# Designing a nanobody against a quinoa DUF4283 protein

The target is a DUF4283 domain-containing protein from Chenopodium quinoa.

Target sequence, possibly one domain of the protein: MVFKQTPMWVRLLDVPLKKRSLEVMYDVGEFLGGFIEADESDPLGWRDSLRIKILVDINKPLRRGLFLAMGKNQSRWVDINYERLADF

Starting nanobody, numbered sequentially along the chain: QVQLVESGGGLVQAGGSLRLSCAASGSTISNYIMGWYRQAPGKQRDFLAVISSSGIILYADSVKGRFTISRDNAKNTAYLQMNSLKVEDTAVYYCAARRSRGGYERYWGQGTQVTVSS

Structure prediction before any mutation:
């Protein structure tokens, strides 16, 4: 109870290349509990996922994904994979 | 300071559709997170959907698949498309805005009534 949040790396799957921006990563992190930092080790976007560090409330159900607006009332589902979730 | 005015509410039969609009003034919404909430009589105000300035969207489970939030920054307006309406969707619907960074204050519209009849 005293420690409700923990830093955790997460991966955002299927984010289109043109939407891979710090603004998108920041907004995702804030919606998940708090953005800490983005993994900038792949600046050219060679990997098929974005990696961000966020604050996670381990006492609440984890969100498995979010929608990303693509314009013209279209949106795309973005899956969220939590690293080391099996250790909790 | 941003001011919000909802429109598009009304009476609709179950299974029908409505589109709510939230016109903003006083500030551009380009730096705001926009959201929709609702409140039925005697109940707490419930979260429905939010859309960030960069286009990240969350829905409440109760409306996922039926409601679609969108924004048009050029028109300074946010929208809620409501399909497959149910009697339990009857409520006053509120638009909300919060700055994307550096702000905790949430600005509210006056609300618009949606009534779904069977």
């Amino acid at each position: 109870m005293v420690f409700k949040q923990t830093p955790m790396w997460v991966r955002l799957l299927d984010v289109p290349l043109k939407k891979r921006s710090l603004e998108v990563m920041y907004d995702v992190g804030e919606f998940l509990g708090g953005f800490i930092e983005a993994d900038e080790s792949d600046p050219l976007g060679w990997r098929d996922s974005l990696r961000i560090k966020i604050l996670v409330d381990i006492n609440k159900p984890l969100r498995r994904g979010l929608f990303l607006a693509m314009g013209k009332n279209q949106s795309r589902w973005v899956d969220i994979n939590y690293e080391r979730l099996a250790d909790f | 300071q941003v001011q919000l005015v909802e429109s598009g509410g009304g009476l609709v039969q179950a299974g029908g559709s409505l589109r709510l609009s939230c016109a903003a003034s006083g500030s551009t919404i380009s730096n705001y997170i926009m959201g929709w909430y609702r409140q039925a009589p005697g109940k707490q105000r419930d979260f429905l959907a939010v859309i960030s300035s960069s286009g990240i969207i969350l829905y409440a489970d109760s409306v996922k698949g039926r409601f679609t939030i969108s924004r048009d920054n050029a028109k300074n307006t946010a929208y809620l498309q409501m399909n497959s309406l149910k009697v339990e969707d009857t409520a006053v619907y509120y638009c909300a805005a919060r700055r994307s960074r550096g702000g905790y204050e949430r600005y509210w519209g006056q609300g618009t009534q949606v009534t779904v009849s069977s």

All the structures and binding outcomes here come from computation, and none has been measured.

## CDR3 and the target's Tyr26

The first candidate swaps the nanobody's Arg101 to Tyr and is predicted to bind more weakly than its parent, the starting design. Arg101, in CDR3, packs against Tyr26 on a target helix. Another aromatic ring might seem a natural partner, but the variant cannot be placed reliably on the target. Arginine's flexible reach and positive charge may better suit this spot, near the target's acidic Glu23 and Asp27.

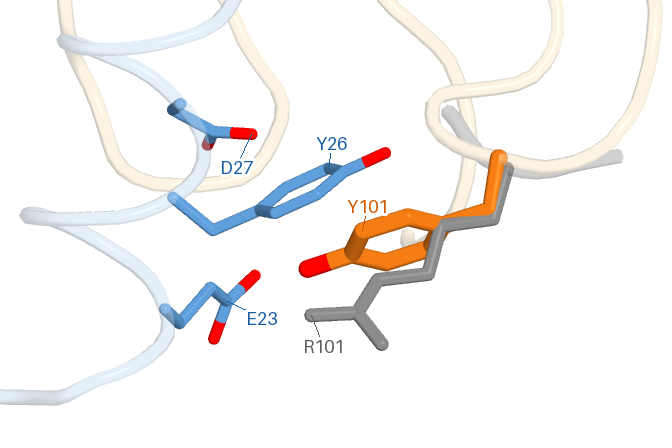
Arg101 to Tyr near the target's Glu23, Tyr26 and Asp27, with the old side chain in gray, the new one in orange and target residues in blue. Each close-up shows one of several predicted models, with close polar atoms joined by dashes; the discussion ignores those that don't recur across predictions.

## CDR2 along the target's strand and helix

Changing Ile57 to Val is predicted to weaken binding sharply. Ile57 makes a backbone-to-backbone hydrogen bond with the target's Phe67, a strand residue, and packs against both Phe67 and Ala69. Valine keeps the branch at the beta carbon, a shape that suits strands, but is one carbon shorter. No dependable pose emerges, so the idea that it covers too little of this hydrophobic surface remains an inference.

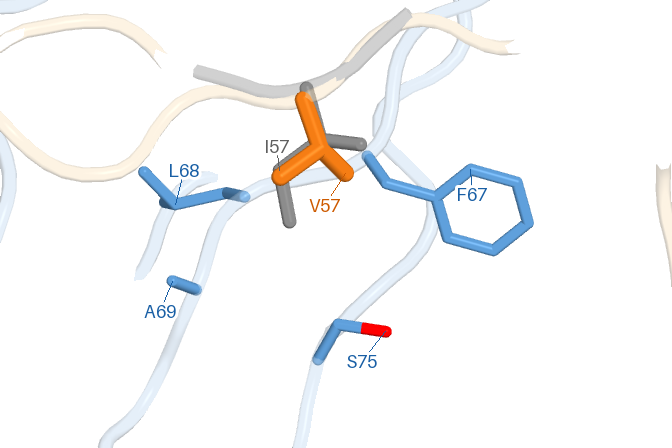
Ile57 to Val, laid onto the parent's pose beside the target's Phe67, Leu68 and Ala69.

Ile57 to Leu is also predicted to be damaging, though less severely. Leucine has isoleucine's volume but branches farther from the backbone, and its placement on the target is again uncertain. Together, the two swaps suggest that lying against the target's Phe67 and Ala69 takes both the size and the shape of isoleucine. Ile57 stays.

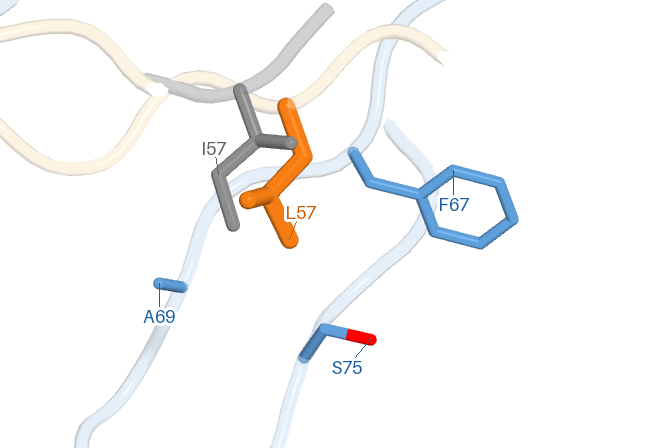
Ile57 to Leu, with the target's Phe67, Ala69 and Ser75.

With Ile51 swapped to Ser, the nanobody is predicted to bind much more weakly. Ile51 only grazes the target's Ala69, so losing that contact hardly explains the result, and the variant offers no trustworthy pose to inspect. In antibody domains this residue often tucks against the body of the fold. A small polar side chain may leave CDR2 without enough hydrophobic support.

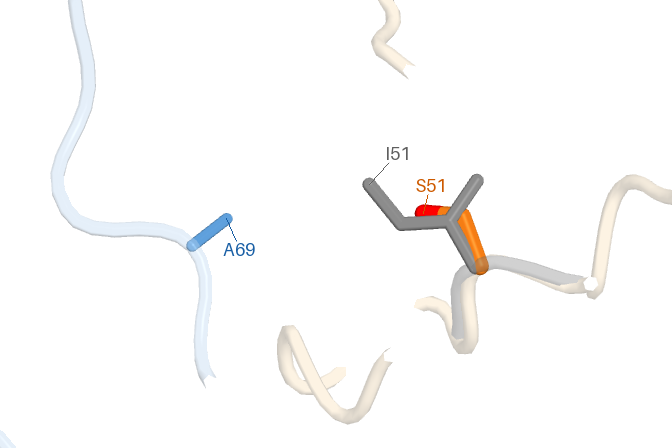
Ile51 to Ser, superimposed on the parent's pose near the target's Ala69.

Swapping Tyr59 to Phe is predicted to be very damaging. Tyr59, at the end of CDR2, rests against the target's Phe67. Phenylalanine keeps the ring and drops only the hydroxyl, yet the complex no longer settles into a clear arrangement. The parent shows no hydrogen bond from that hydroxyl to the target, so the contacts leave the loss unexplained.

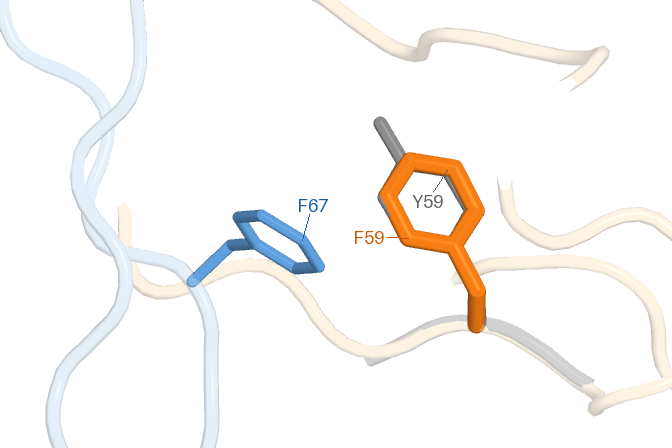
Tyr59 to Phe, placed on the parent's pose next to the target's Phe67.

Ile56 to Leu brings a large predicted weakening of binding. Ile56 sits where a target helix meets a strand, touching Val24, Asp27, Val28 and Phe31 on the former and Leu66 and Leu68 on the latter. Leucine is similarly hydrophobic, but gives no convincing pose. In such close surroundings, moving the branch outward may put bulk where the target has little room.

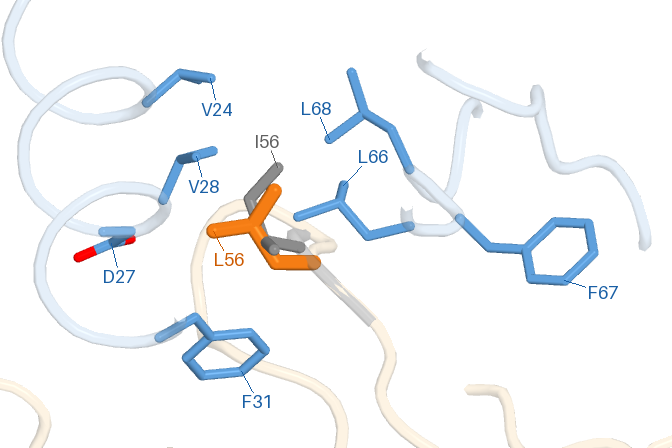
Ile56 to Leu among the target's Val24, Asp27, Val28, Phe31, Leu66 and Leu68.

The swap of Ile51 to Phe is predicted to strengthen binding. Where isoleucine brushed the target's Ala69, the larger ring packs against it, while the nanobody's Ile56 loses contact with the target's Leu68. The extra packing may contribute, but so may a change in how this hydrophobic side chain supports CDR2. This candidate becomes the parent.

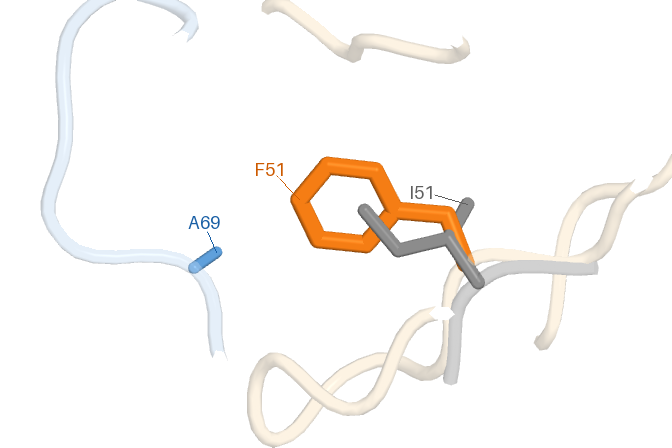
Ile51 to Phe beside the target's Ala69.

On this new parent, Tyr59 to Ala is predicted to weaken binding greatly. Alanine removes the ring that lay against the target's Phe67, and the variant has no well-defined placement. Lost aromatic packing is a plausible part of the cost. It cannot be the whole story of this position, since phenylalanine kept the ring and also fared badly.

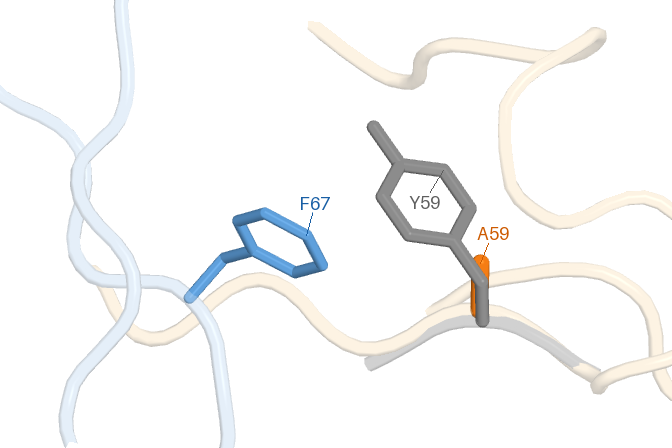
Ile51's neighbor in CDR2 is not drawn in this view of Tyr59 to Ala, which is laid onto the parent's pose by the target's Phe67.

Changing Ile56 to Val is predicted to be highly advantageous. In the parent, Ile56 packs against the target's Asp27, Val28, Phe31 and Leu66. Valine keeps all of these and touches Val24, as isoleucine did in the starting design. Elsewhere, backbone hydrogen bonds appear from the nanobody's Ser54 to the target's Lys19 and from its Tyr59 to the target's Arg63, while the framework residue Lys64 comes away from the target's Phe67.

A smaller side chain that keeps the beta branch may let the whole loop seat better, which would also fit leucine's poor result here. The new parent carries both Phe51 and Val56.

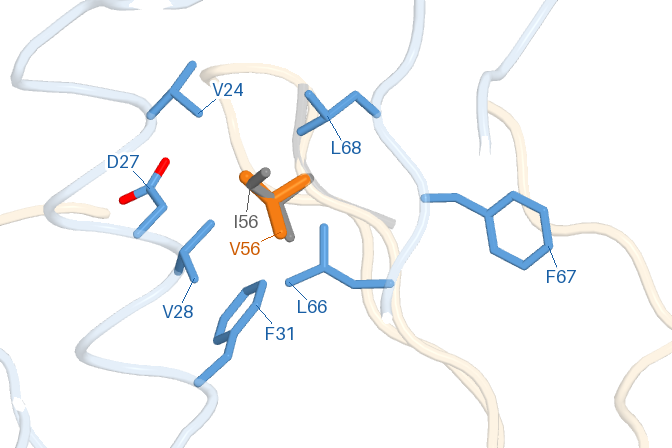
Ile56 to Val, surrounded by the target's Val24, Asp27, Val28, Phe31, Leu66 and Leu68.

## Around the target's Phe31 and Ala69

Ile33 to Val, in CDR1, is predicted to be tolerated, with binding about level with the parent's. Both side chains pack against the target's Phe31, suggesting that isoleucine's extra carbon adds little here. Nearby, the nanobody's Val56 picks up the target's Leu68, while its Leu58 lets go of the target's Leu66. With no clear gain, the parent keeps Ile33.

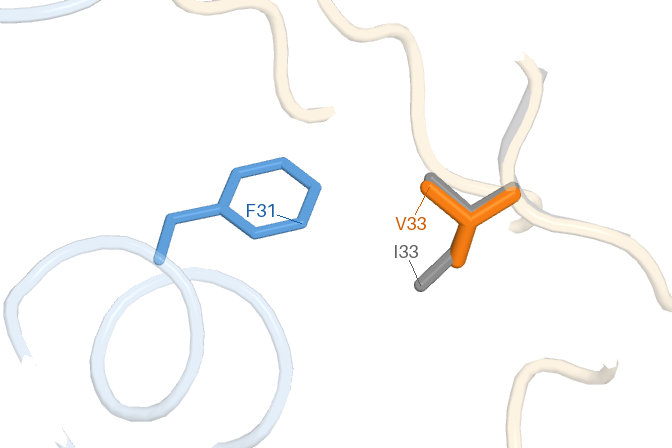
Ile33 to Val against the target's Phe31.

Swapping Phe51 to Leu leaves predicted binding essentially unchanged. Leucine only skims the target's Ala69 and Phe31, although the nanobody's Val56 gains a contact with the target's Leu68 and its Lys64 returns to the target's Phe67. Firm packing on Ala69 therefore seems dispensable in this parent. Position 51 appears to need hydrophobic bulk more than an aromatic ring, though the contacts do not clearly explain the preferences among hydrophobic residues. Phe51 is retained.

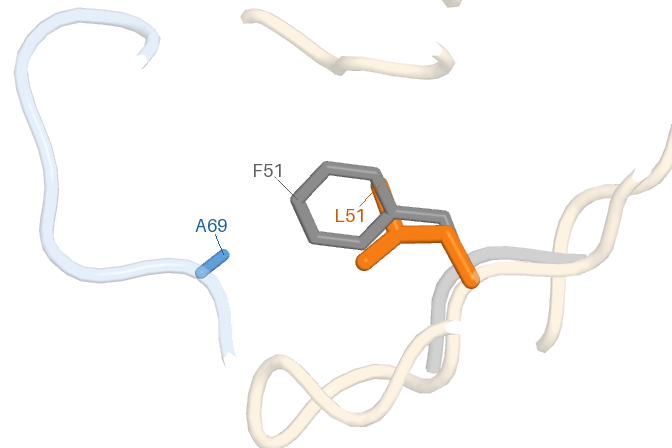
Phe51 to Leu near the target's Ala69.

## The polar side of the target's helix

The candidate with Ser54 changed to Leu is predicted to bind far more weakly. Ser54, in CDR2, nestles against the target's Glu23 and Val24, hydrogen bonds to Asp27, and makes a backbone hydrogen bond with Lys19. Leucine has no hydroxyl to offer the aspartate and needs much more space. Either could account for the loss, and without a reliable pose the two cannot be separated.

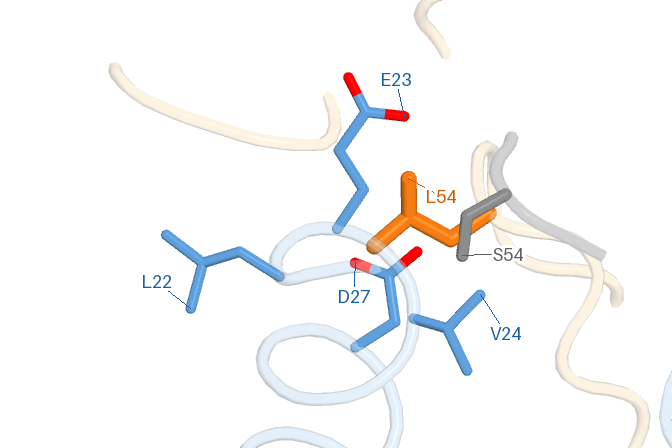
Ser54 to Leu, overlaid on the parent's pose with the target's Leu22, Glu23, Val24 and Asp27.

Ser54 to Arg is likewise predicted to be severely damaging. A positive charge looks attractive beside the target's Glu23 and Asp27, yet this variant finds no clear position on the target either. Since a hydrophobic and a charged replacement both fare so poorly, the simplest reading is that the site has room only for something small.

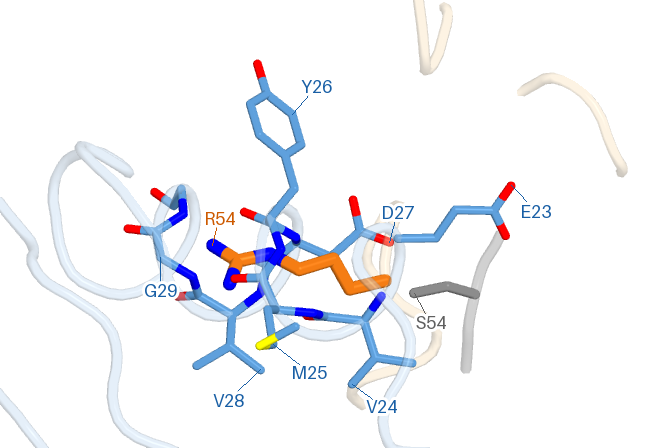
Ser54 to Arg, set on the parent's pose alongside target residues that include Glu23, Val24 and Asp27.

Back in CDR3, Arg101 to Ser is predicted to weaken binding. Arginine packs against the target's Tyr26, whereas serine makes no consistent contact with the target, probably because it is too short. Tyrosine was also unfavorable here, so bulk alone seems insufficient. Arginine's length and charge may both matter, although no salt bridge is seen.

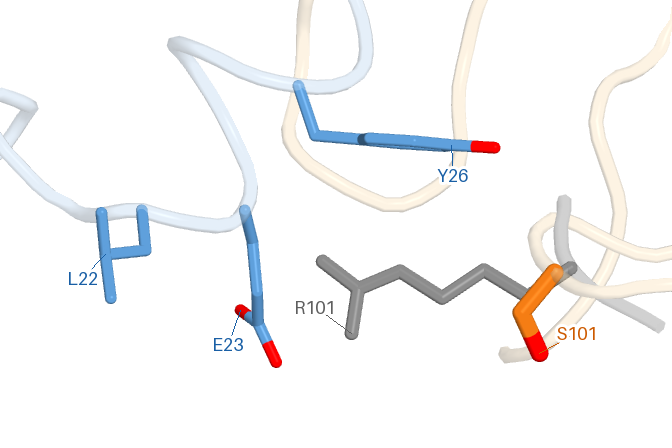
Arg101 to Ser, with the target's Leu22, Glu23 and Tyr26.

## The strand and helix flanking CDR2

Tyr59 to Phe, now made alongside Phe51 and Val56, is again predicted to be damaging, though less so than in the starting design. This time the contacts can be compared, and they match: either residue packs against the target's Phe67 and makes a backbone hydrogen bond with its Arg63. The cost is thus still unexplained. The hydroxyl may help within the nanobody, or by keeping the ring's edge compatible with water.

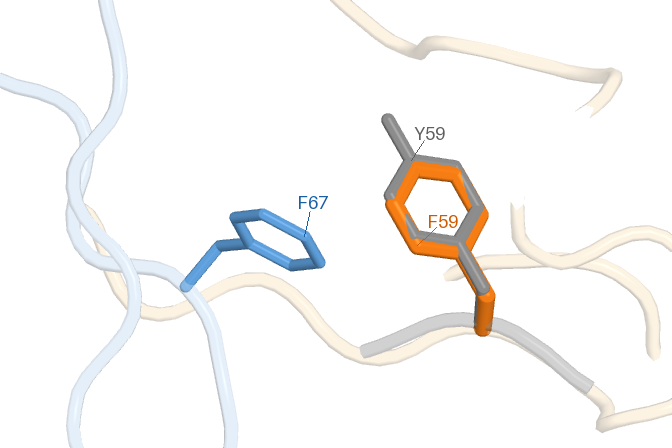
Tyr59 to Phe next to the target's Phe67.

Swapping Ser52 to Asp is predicted to weaken binding drastically. Ser52 hydrogen bonds to the target's Asp27 and packs against both Asp27 and Phe31. Aspartate would replace a hydrogen-bond donor with a negative charge, directly facing another negative charge and beside a hydrophobic ring. Repulsion is a likely cause, though the variant yields no dependable structure to confirm it.

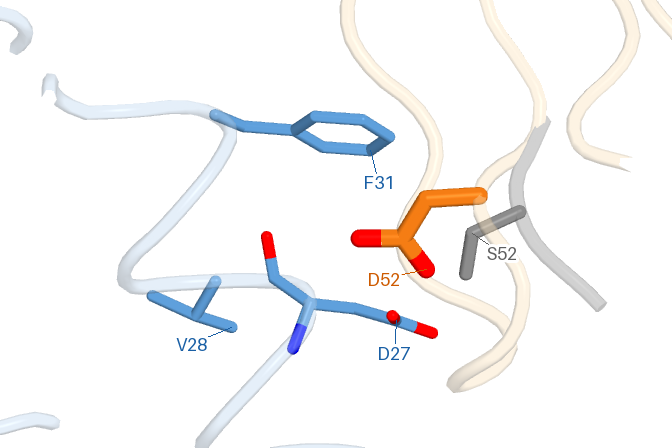
Ser52 to Asp, laid onto the parent's pose near the target's Asp27, Val28 and Phe31.

## What this target wants from a binder

The best design overall carries two swaps, Ile51 to Phe and Ile56 to Val. It is predicted to bind much more tightly than the starting nanobody, with moderate confidence in the modelled interface.

Final sequence: QVQLVESGGGLVQAGGSLRLSCAASGSTISNYIMGWYRQAPGKQRDFLAVFSSSGVILYADSVKGRFTISRDNAKNTAYLQMNSLKVEDTAVYYCAARRSRGGYERYWGQGTQVTVSS

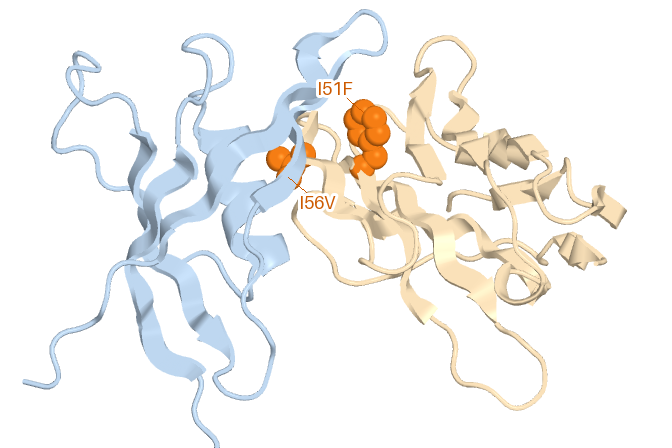
The final complex, with the target in pale blue, the nanobody in pale orange and the side chains of Phe51 and Val56 as orange spheres.

The predictions favor an interface carried mainly by CDR2. The nanobody's Gly55 and Ile57 pair through their backbones with the target's Ala69 and Phe67, while its Val56 fits between helix and strand. Small and beta-branched is the preferred shape at position 56, whereas position 57 does best with isoleucine and position 59 with tyrosine, hydroxyl included. Position 51 favors a sizable hydrophobic residue, with phenylalanine and leucine about equal.

Against the target's helix, the predictions favor small hydrogen-bonding serines at nanobody positions 52 and 54, both engaging the target's Asp27, and arginine at 101 to reach its Tyr26. The target's Phe31 is covered by the nanobody's Ile33, Val50, Val56 and Leu58. Valine serves about as well at 33, and positions 50, 55 and 58 are untested.

The changes to avoid, by these predictions, are a negative charge at nanobody position 52, bulk at 54, a small polar residue at 51, and the loss of Tyr59 or Arg101. Even conservative swaps need care: leucine is disfavored at both 56 and 57, and valine, so favorable at 56, is strongly disfavored just one residue along.